Mutations in an antibody Fv against a bacterial Pleckstrin homology domain-containing protein

The target, a bacterial Pleckstrin homology domain-containing protein, had this sequence: MEAAQIAEWMFIEEVPIPEDVMALLVPGEQAVVAFKTFRDSAIFTTKRLIMRDAQGLRGKKVEVYSLPYSSINMWSTENAGTLDFNAEIELWTRAGKIKVKIGRGLDVRRIDSLIAHSVLGG

The starting antibody Fv had these chains: VH: QVQLVQSGAEVKKPGASVKVSCKASGYFLLYYPMNWMRQAPGQGLEWMGWIDPLMGETTYADKFQGRVTFTLDTSISTAYMELSRLRSDDTAVYYCARAFFSGRSTYLDYWGQGTLVTVSS VL: DVVMTQSPLSLPVTLGQPASISCRSSQSLLLSDGKNSLHWYLQKPGQSPQLLIYLASNRASGVPDRFSGSGSGTDFTLKISRVEAEDVGVYYCMQSFTSRYTFGQGTKLEIK

This is the structural model for those sequences.
């Protein structure tokens, strides 16, 4: 049985942790790093990946998805060779596969290491 | 918000060691490299090196190679710099500073308040 | 190591007048993504340094718009359009192009 791709995200650049994310965190949870996406932002915490998805102008609401690291069954990382083109990470979850494209200005090795620390506890 | 609080001033004799602490709050220490600098009285800033706990990498300036060690304890969100075989010209204010990534570059966006280390006989 | 040379080292300025500080590197700081790995810090009297400009031309949070950075490759400039009393201190450029960071000597800005 193949997992269907349920989302595609593009991490463009690292940005400061959005202040309104802090109100979503539970006791003992810390924000780690945030990335700008063309849909809004993605935030790694110590417990989950928070993905913020701004609806179009008509909605003017930001949908917030939380992916607990414990729900990631497997992930893959395709490095951008020596030409430094977009790299890709795929997250395989119970709900389906999530593709994350990594912008040229970001170091995919650091993001992979962050995922590893988050999923494996350390 | 992001804050780096360093340990208090120290007075040491030549030949001794000093260990300066830098406690981080408002961010997760593991992800961001920690840099150490010093500034002798009346002098400019001098970079001593950095430690990157996420990637397991450390770099020391040549001048300090063999005398300086950077460590971290992420459980208490604290970085350490230890300088051994102290000399009088090691008298300086020592600073920690967090590295922030932007593209392929890093810059030091938050600094500790500094720790005066005085080495005198 | 990359040598960073600032000029002038001492800069007396009249309040309200412009100021300009030069920073030159011994090698190009231009990264493959077109950005320059050159940053400016201000150390006010009795304080620790604080980030002022990053990537040659971007102002850090809370930095007034009278501060601007420019330049590319080996030659960089920090400008203050109208100097205020709170701008007194020592200005440092720093490169992080290599894994071994270096600072310029510092430029002490004083009010005449």
């Amino acid at each position: 049985m193949e997992a269907a791709q349920i989302a595609e995200w593009m991490f463009i650049e690292e940005v400061p942790i959005p202040e309104d994310v802090m109100a979503l965190l539970v006791p003992g949870e810390q924000a780690v790093v945030a990335f700008k996406t063309f849909r809004d932002s993605a935030i790694f915490t110590t417990k989950r990946l928070i993905m913020r998805d701004a609806q179009g102008l008509r909605g003017k609401k930001v949908e917030v998805y939380s992916l607990p690291y414990s729900s990631i069954n497997m992930w893959s990382t395709e490095n951008a060779g020596t030409l430094d083109f977009n790299a890709e990470i795929e997250l395989w979850t119970r709900a389906g596969k999530i593709k994350v494209k990594i912008g040229r200005g970001l170091d995919v090795r650091r993001i992979d290491s962050l995922i590893a620390h988050s999923v494996l506890g350390g | 918000q992001v804050q780096l609080v360093q340990s208090g001033a120290e007075v040491k004799k030549p030949g001794a060691s000093v260990k300066v602490s830098c406690k981080a709050s408002g961010y997760f220490l593991l992800y961001y490299p920690m840099n150490w600098m010093r500034q002798a009285p009346g002098q400019g800033l001098e970079w001593m090196g950095w430690i990157d706990p996420l990637m397991g990498e450390t770099t020391y300036a040549d001048k300090f190679q063999g005398r300086v060690t950077f460590t971290l304890d992420t459980s208490i969100s604290t970085a350490y710099m230890e300088l051994s075989r102290l000399r009088s010209d090691d008298t300086a204010v020592y600073y920690c500073a967090r590295a922030f990534f932007s593209g392929r570059s890093t810059y030091l966006d938050y600094w500790g308040q500094g720790t005066l280390v005085t080495v005198s006989s | 190591d990359v040598v960073m040379t600032q000029s002038p080292l001492s800069l007396p300025v009249t309040l309200g007048q412009p100021a300009s500080i030069s920073c030159r590197s011994s090698q190009s700081l231009l990264l493959s993504d077109g950005k320059n790995s050159l940053h400016w810090y201000l150390q006010k009297p009795g304080q620790s340094p604080q980030l002022l400009i990053y990537l040659a031309s971007n102002r850090a949070s809370g930095v007034p718009d009278r501060f601007s950075g420019s330049g590319s490759g080996t030659d960089f400039t920090l400008k203050i359009s109208r100097v205020e009393a709170e701008d007194v201190g020592v200005y440092y450029c720093m490169q992080s192009f290599t894994s071994r960071y270096t600072f310029g000597q510092g430029t002490k800005l004083e009010i005449k």

The modelled site combined a target helix (R109, R110, S113, L114, H117) with strand residues such as E14, V32 and V33 and nearby loops. All three VH CDRs reached it. Numbering is sequential along each chain; binder residues are marked VH or VL, and all others belong to the target. Structures and effects alike came from computational assessment of the interface, and none was measured. Each candidate was made from, and compared with, the best design so far, called the template.

The first candidate was VH D52A + VH F100K. VH D52 in CDR-H2 had formed a salt bridge with R110, and VH F100 in CDR-H3 had rested against E14. Computed binding went down sharply. No reliable bound arrangement emerged, so the loss of the charge pair or of the aromatic contact could only be suspected as the cause.

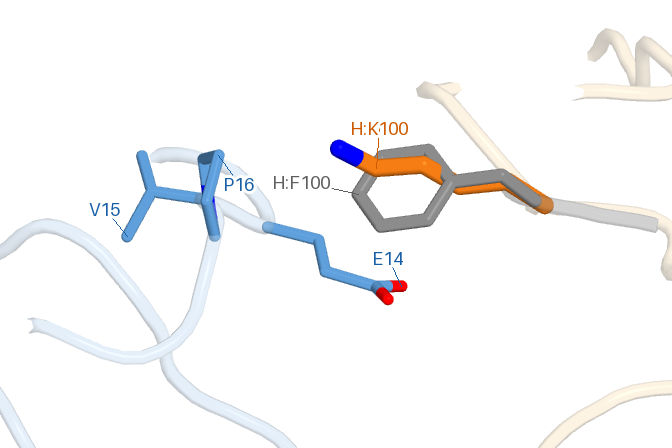
VH F100K laid onto the template's pose near E14, V15 and P16, with the old side chain gray, the new one orange and target residues blue. Only one of the repeated predictions is pictured each time, with dashes for its possible hydrogen bonds; the text follows the consensus of the predictions, so the two can differ.

VH D52Y + VH R104A replaced the salt-bridge partners of R110 and, in CDR-H3, of D84. Predicted binding was weaker. The tyrosine lay against R110 and hydrogen-bonded to it, while the alanine made a backbone hydrogen bond with G105. These neutral contacts apparently did not make up for the lost charge pairs.

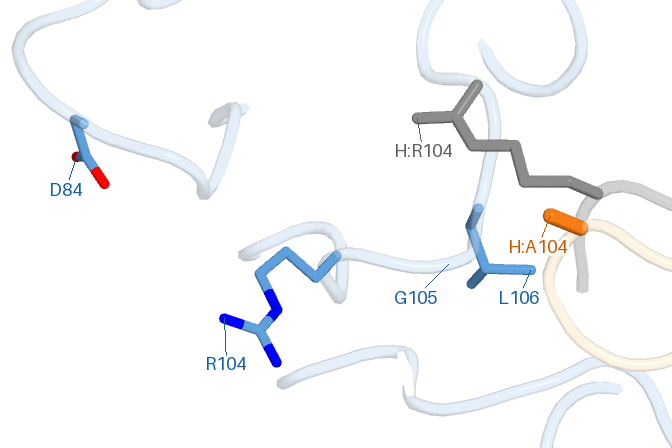
VH R104A beside target D84, R104, G105 and L106.

Next came VH F28W + VH L54S. VH F28 in CDR-H1 had touched V32 and T46, and VH L54 in CDR-H2 had lain along R110, S113 and H117. Predicted binding was much weaker, and the complex could not be modelled with confidence. Tryptophan may have been too bulky, or serine too small and polar to cover the helix.

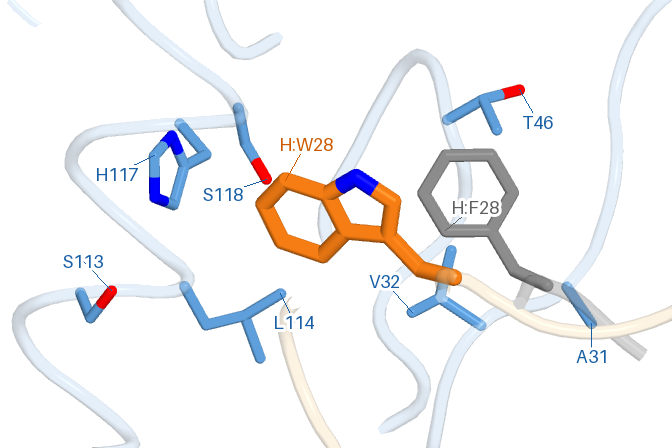
VH F28W with V32, T46, L114 and H117.

VH Y27S + VH L54Y changed a CDR-H1 tyrosine that had only grazed Q30, along with the same helix-facing leucine. Computed binding fell steeply, again without a dependable pose. The large new ring may have crowded the helix, though a role for VH Y27 in shaping its loop could not be excluded.

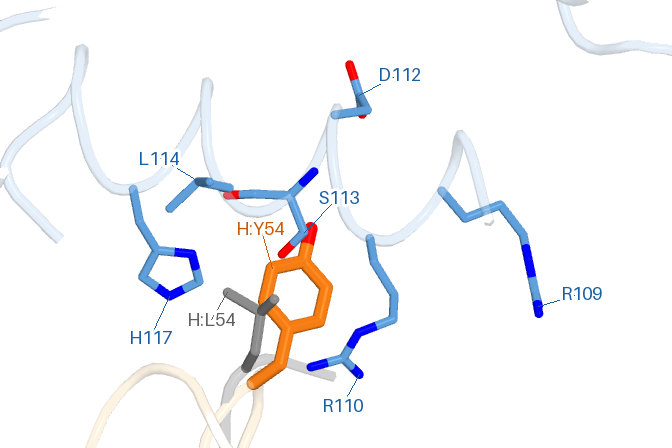
VH L54Y laid onto the template's pose near R110, S113, L114 and H117.

In VH L30F + VL D33H, the CDR-H1 leucine had contacted H117, whereas the CDR-L1 aspartate had no lasting target contact. Computed binding went up, and this candidate became the template. VH F30 stayed against H117 and VL H33 brushed G105. VH Y31 took over the hydrogen bond to E14 from VH Y32, VH F100 reached V15, and VH R104 gained a backbone hydrogen bond with G105. An aromatic ring plausibly suited H117 better, but neither mutation was tested alone.

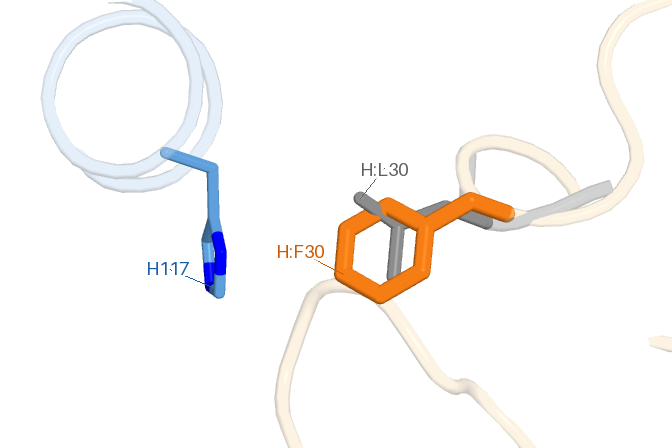
VH L30F beside H117.

VH M55Q + VH R104Q altered a CDR-H2 methionine lying against R109 and R110, and the arginine that now hydrogen-bonded to the backbone of target R104, G105 and L106. The result was weaker predicted binding. VH Q55 traded the methionine's packing for a hydrogen bond to S113, and VH Q104 kept no stable contact. Glutamine probably offered too little nonpolar surface at the first position, too little reach at the second, or both.

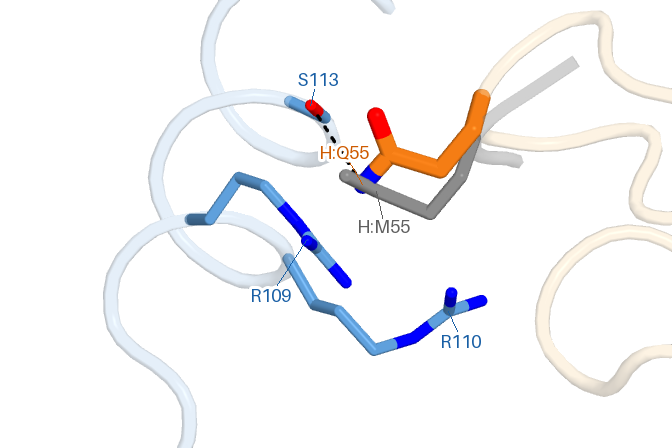
VH M55Q with R109, R110 and S113.

VH F30L + VH Y31F restored the leucine facing H117 and removed the hydroxyl from a tyrosine that had bonded to E14 and nestled among V32, V33 and L114. Computed binding went down. The leucine still touched H117, but VH F31 lost E14 and V32. The hydroxyl may have helped seat the ring, although the reversion could also have contributed.

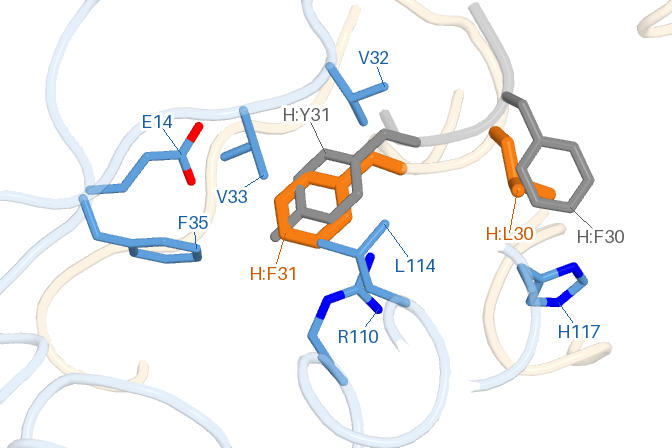
VH F30L + VH Y31F with E14, V32, V33, L114 and H117.

VH F28V + VH L54I replaced the ring that covered Q30, V32 and T46 and the leucine along the helix. Predicted binding was essentially unchanged, and the template was kept. Valine retained Q30 and V32, while isoleucine settled against S113 and L114. Both nonpolar replacements seemed to preserve enough packing.

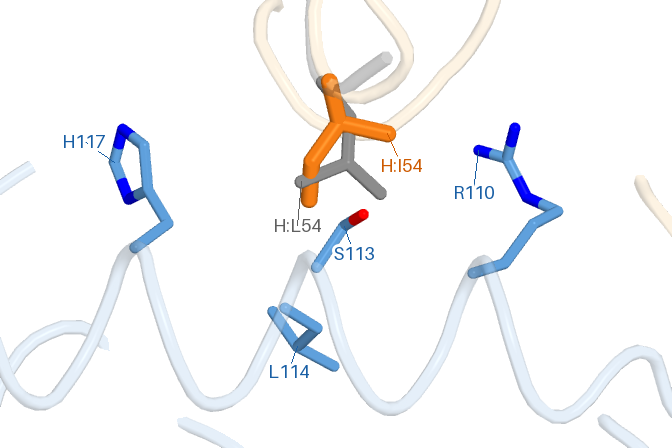
VH L54I with R110, S113, L114 and H117.

VH D52R + VH L54I paired the same change at the helix with a charge reversal in the salt-bridge partner of R110. Computed binding dropped greatly. The pose shifted: VH R52 paired with E14, VH I54 moved onto V32, V33 and L114, and CDR-H3 lost packing against V15 and R110. Because the isoleucine had been tolerated before, repulsion between the new arginine and R110 was the likelier cause.

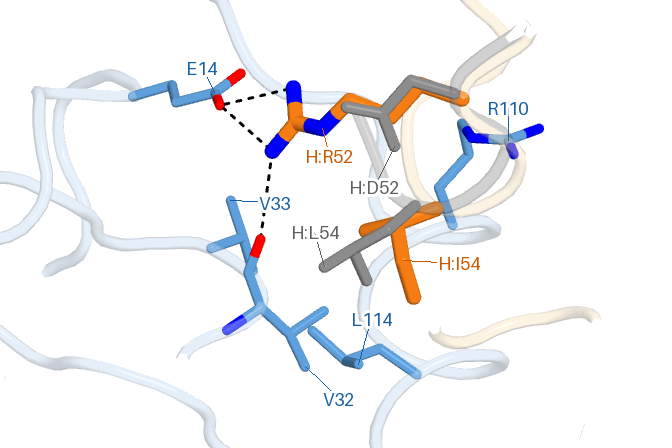
VH D52R + VH L54I near E14, V32, V33, R110 and L114, with the old binder laid onto the new pose.

VH F28H + VH P53K changed the ring over Q30, V32 and T46 and a CDR-H2 proline without persistent target contact. Predicted binding was stronger, and both mutations entered the template. Histidine kept Q30 and V32, and the lysine found no steady partner. Elsewhere, VH E57 formed a salt bridge with R109 and VH G103 bonded to the G105 backbone, while hydrogen bonds from VH Y31 to E14 and VH L54 to S113 disappeared. The mutated residues' own contacts did not explain the gain; removing proline may have let CDR-H2 adjust.

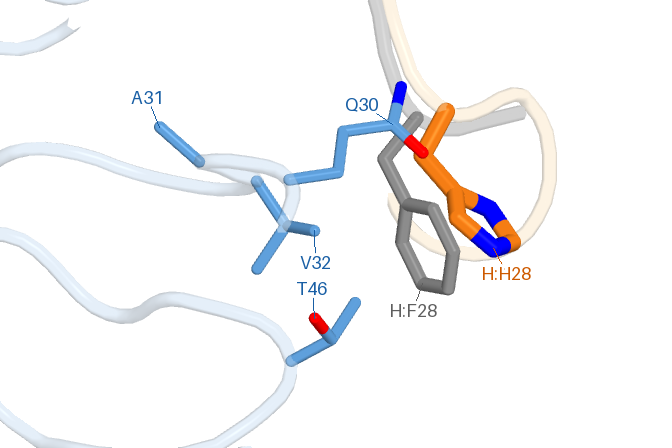
VH F28H with Q30, A31, V32 and T46.

VH F101N + VH G103S lay within CDR-H3, where the phenylalanine had leaned on R110 and the glycine had bonded to G105. Computed binding rose, making this the new template. Serine kept the backbone bond and added a hydrogen bond to E13, while asparagine only skimmed E14 and R110. The VH D52 salt bridge to R110 was lost, as was VL H33 packing against target R104. A small hydroxyl group reaching the acidic E13 was a plausible, though not isolated, source of the gain.

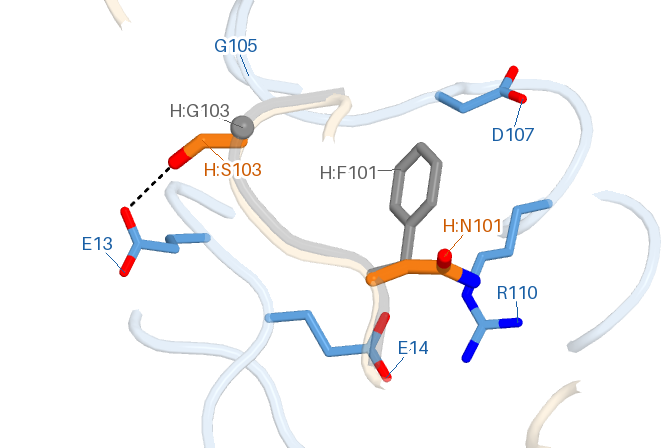
VH F101N + VH G103S with E13, E14, G105 and R110.

VH F30L + VH Y31F was then applied to this template, in which VH F30 touched H117 and VH Y31 hydrogen-bonded to H117 while contacting V32, V33 and L114. Predicted binding weakened. The leucine kept its contact, but VH F31 lost H117 and V32, and the VH E57 salt bridge broke. The repeated result suggested that the hydroxyl, the neighbouring aromatic ring or both mattered.

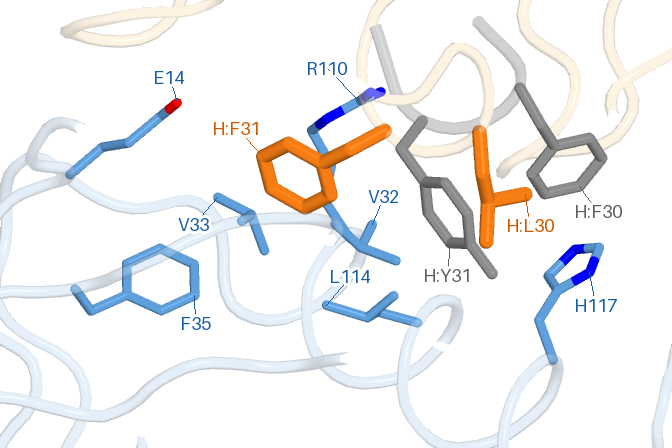
VH F30L + VH Y31F with V32, V33, R110, L114 and H117.

VH L54Q + VH M55H put polar side chains where leucine had covered R110 and S113 and methionine had covered R109 and R110. A large fall in computed binding followed. Glutamine hydrogen-bonded to R110 and S113, histidine retained only R110, and VH S103 lost its bond to G105. Despite its charges, this helix face appeared to prefer nonpolar neighbours, which can lie along the hydrocarbon stems of arginines.

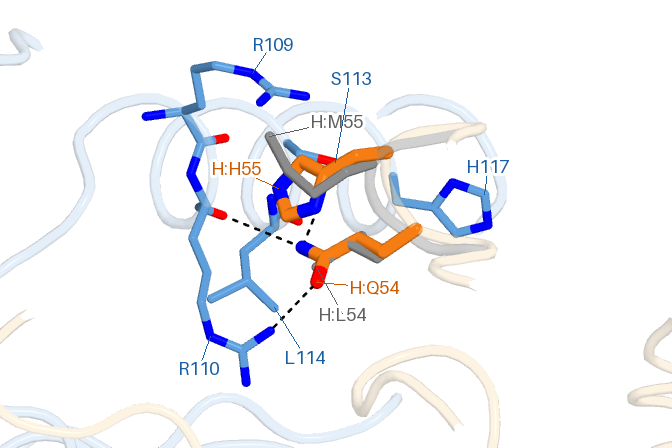
VH L54Q + VH M55H with R109, R110 and S113.

VH L54R + VH R104S exchanged the leucine on R110 and S113 and the arginine that gripped the target backbone around G105. Predicted binding was far weaker. VH R54 made hydrogen bonds to the helix but brought its positive charge close to R110, and VH S104 kept only the backbone bond with G105. Repulsion and a looser hold on the loop probably outweighed the return of the VH D52 salt bridge.

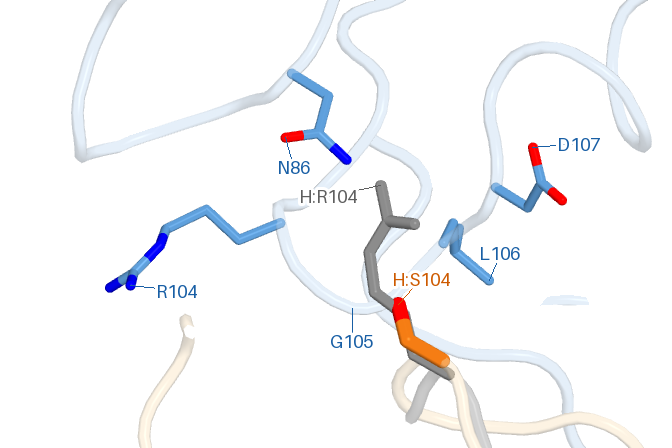
VH R104S beside target N86, R104, G105 and L106.

VH F100N + VH R104K replaced the ring on E14 and V15 and the same loop-binding arginine. Computed binding went down by a wide margin. Asparagine scarcely reached E14, and lysine bonded to the backbone of target R104 but no longer to G105 or L106. The likely costs were the lost aromatic surface and lysine's inability to reproduce arginine's spread of hydrogen bonds despite sharing its charge.

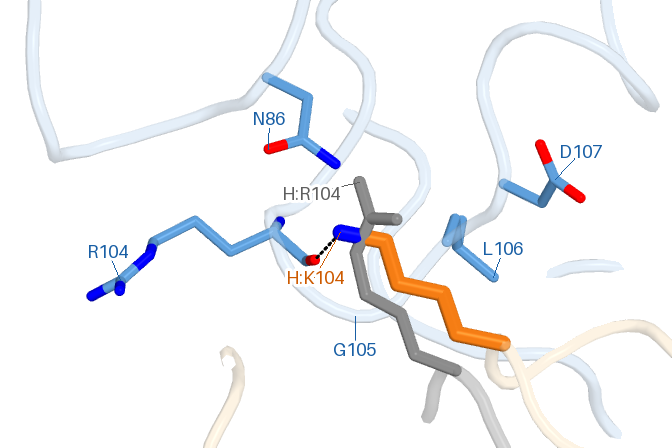
VH R104K beside target R104, G105, L106 and D107.

The best design carried VH F28H + VH L30F + VH P53K + VH F101N + VH G103S + VL D33H. Its interface was modelled with confidence, and its predicted binding was far stronger than that of the starting Fv. Its chains were: VH: QVQLVQSGAEVKKPGASVKVSCKASGYHLFYYPMNWMRQAPGQGLEWMGWIDKLMGETTYADKFQGRVTFTLDTSISTAYMELSRLRSDDTAVYYCARAFNSSRSTYLDYWGQGTLVTVSS VL: DVVMTQSPLSLPVTLGQPASISCRSSQSLLLSHGKNSLHWYLQKPGQSPQLLIYLASNRASGVPDRFSGSGSGTDFTLKISRVEAEDVGVYYCMQSFTSRYTFGQGTKLEIK

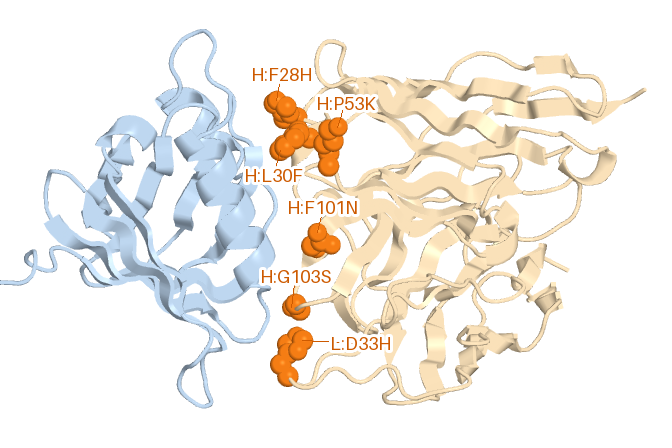
The final complex, with the target pale blue, the binder pale orange and side chains that differ from the start as orange spheres.

Overall, the predictions favored an interface carried by the VH loops, although paired mutations left each residue's share uncertain. In CDR-H1 they favored an aromatic VH F30 against H117, and VH Y31 with its ring among V32, V33 and L114 and its hydroxyl available for hydrogen bonding. VH Y32 bonded to the V32 backbone, and VH position 28 accepted phenylalanine, histidine or valine. The target helix was best matched by medium-sized nonpolar side chains at VH 54 and VH 55, with the acidic VH E57 opposite R109. In CDR-H3, the preferred set was an aromatic VH F100 over E14 and V15, a small hydrogen-bonding VH S103 toward E13, and VH R104 holding the backbone around G105.

The predictions argued against arginine at VH 52 or VH 54 near R110, polar or bulky replacements for VH L54, polar replacements for VH M55 or VH F100, and every tested substitute for VH R104. They also favored keeping VH D52, even though its salt bridge was absent from the best design. New hydrogen bonds to the helix did not raise computed binding when they came at the expense of nonpolar side chains.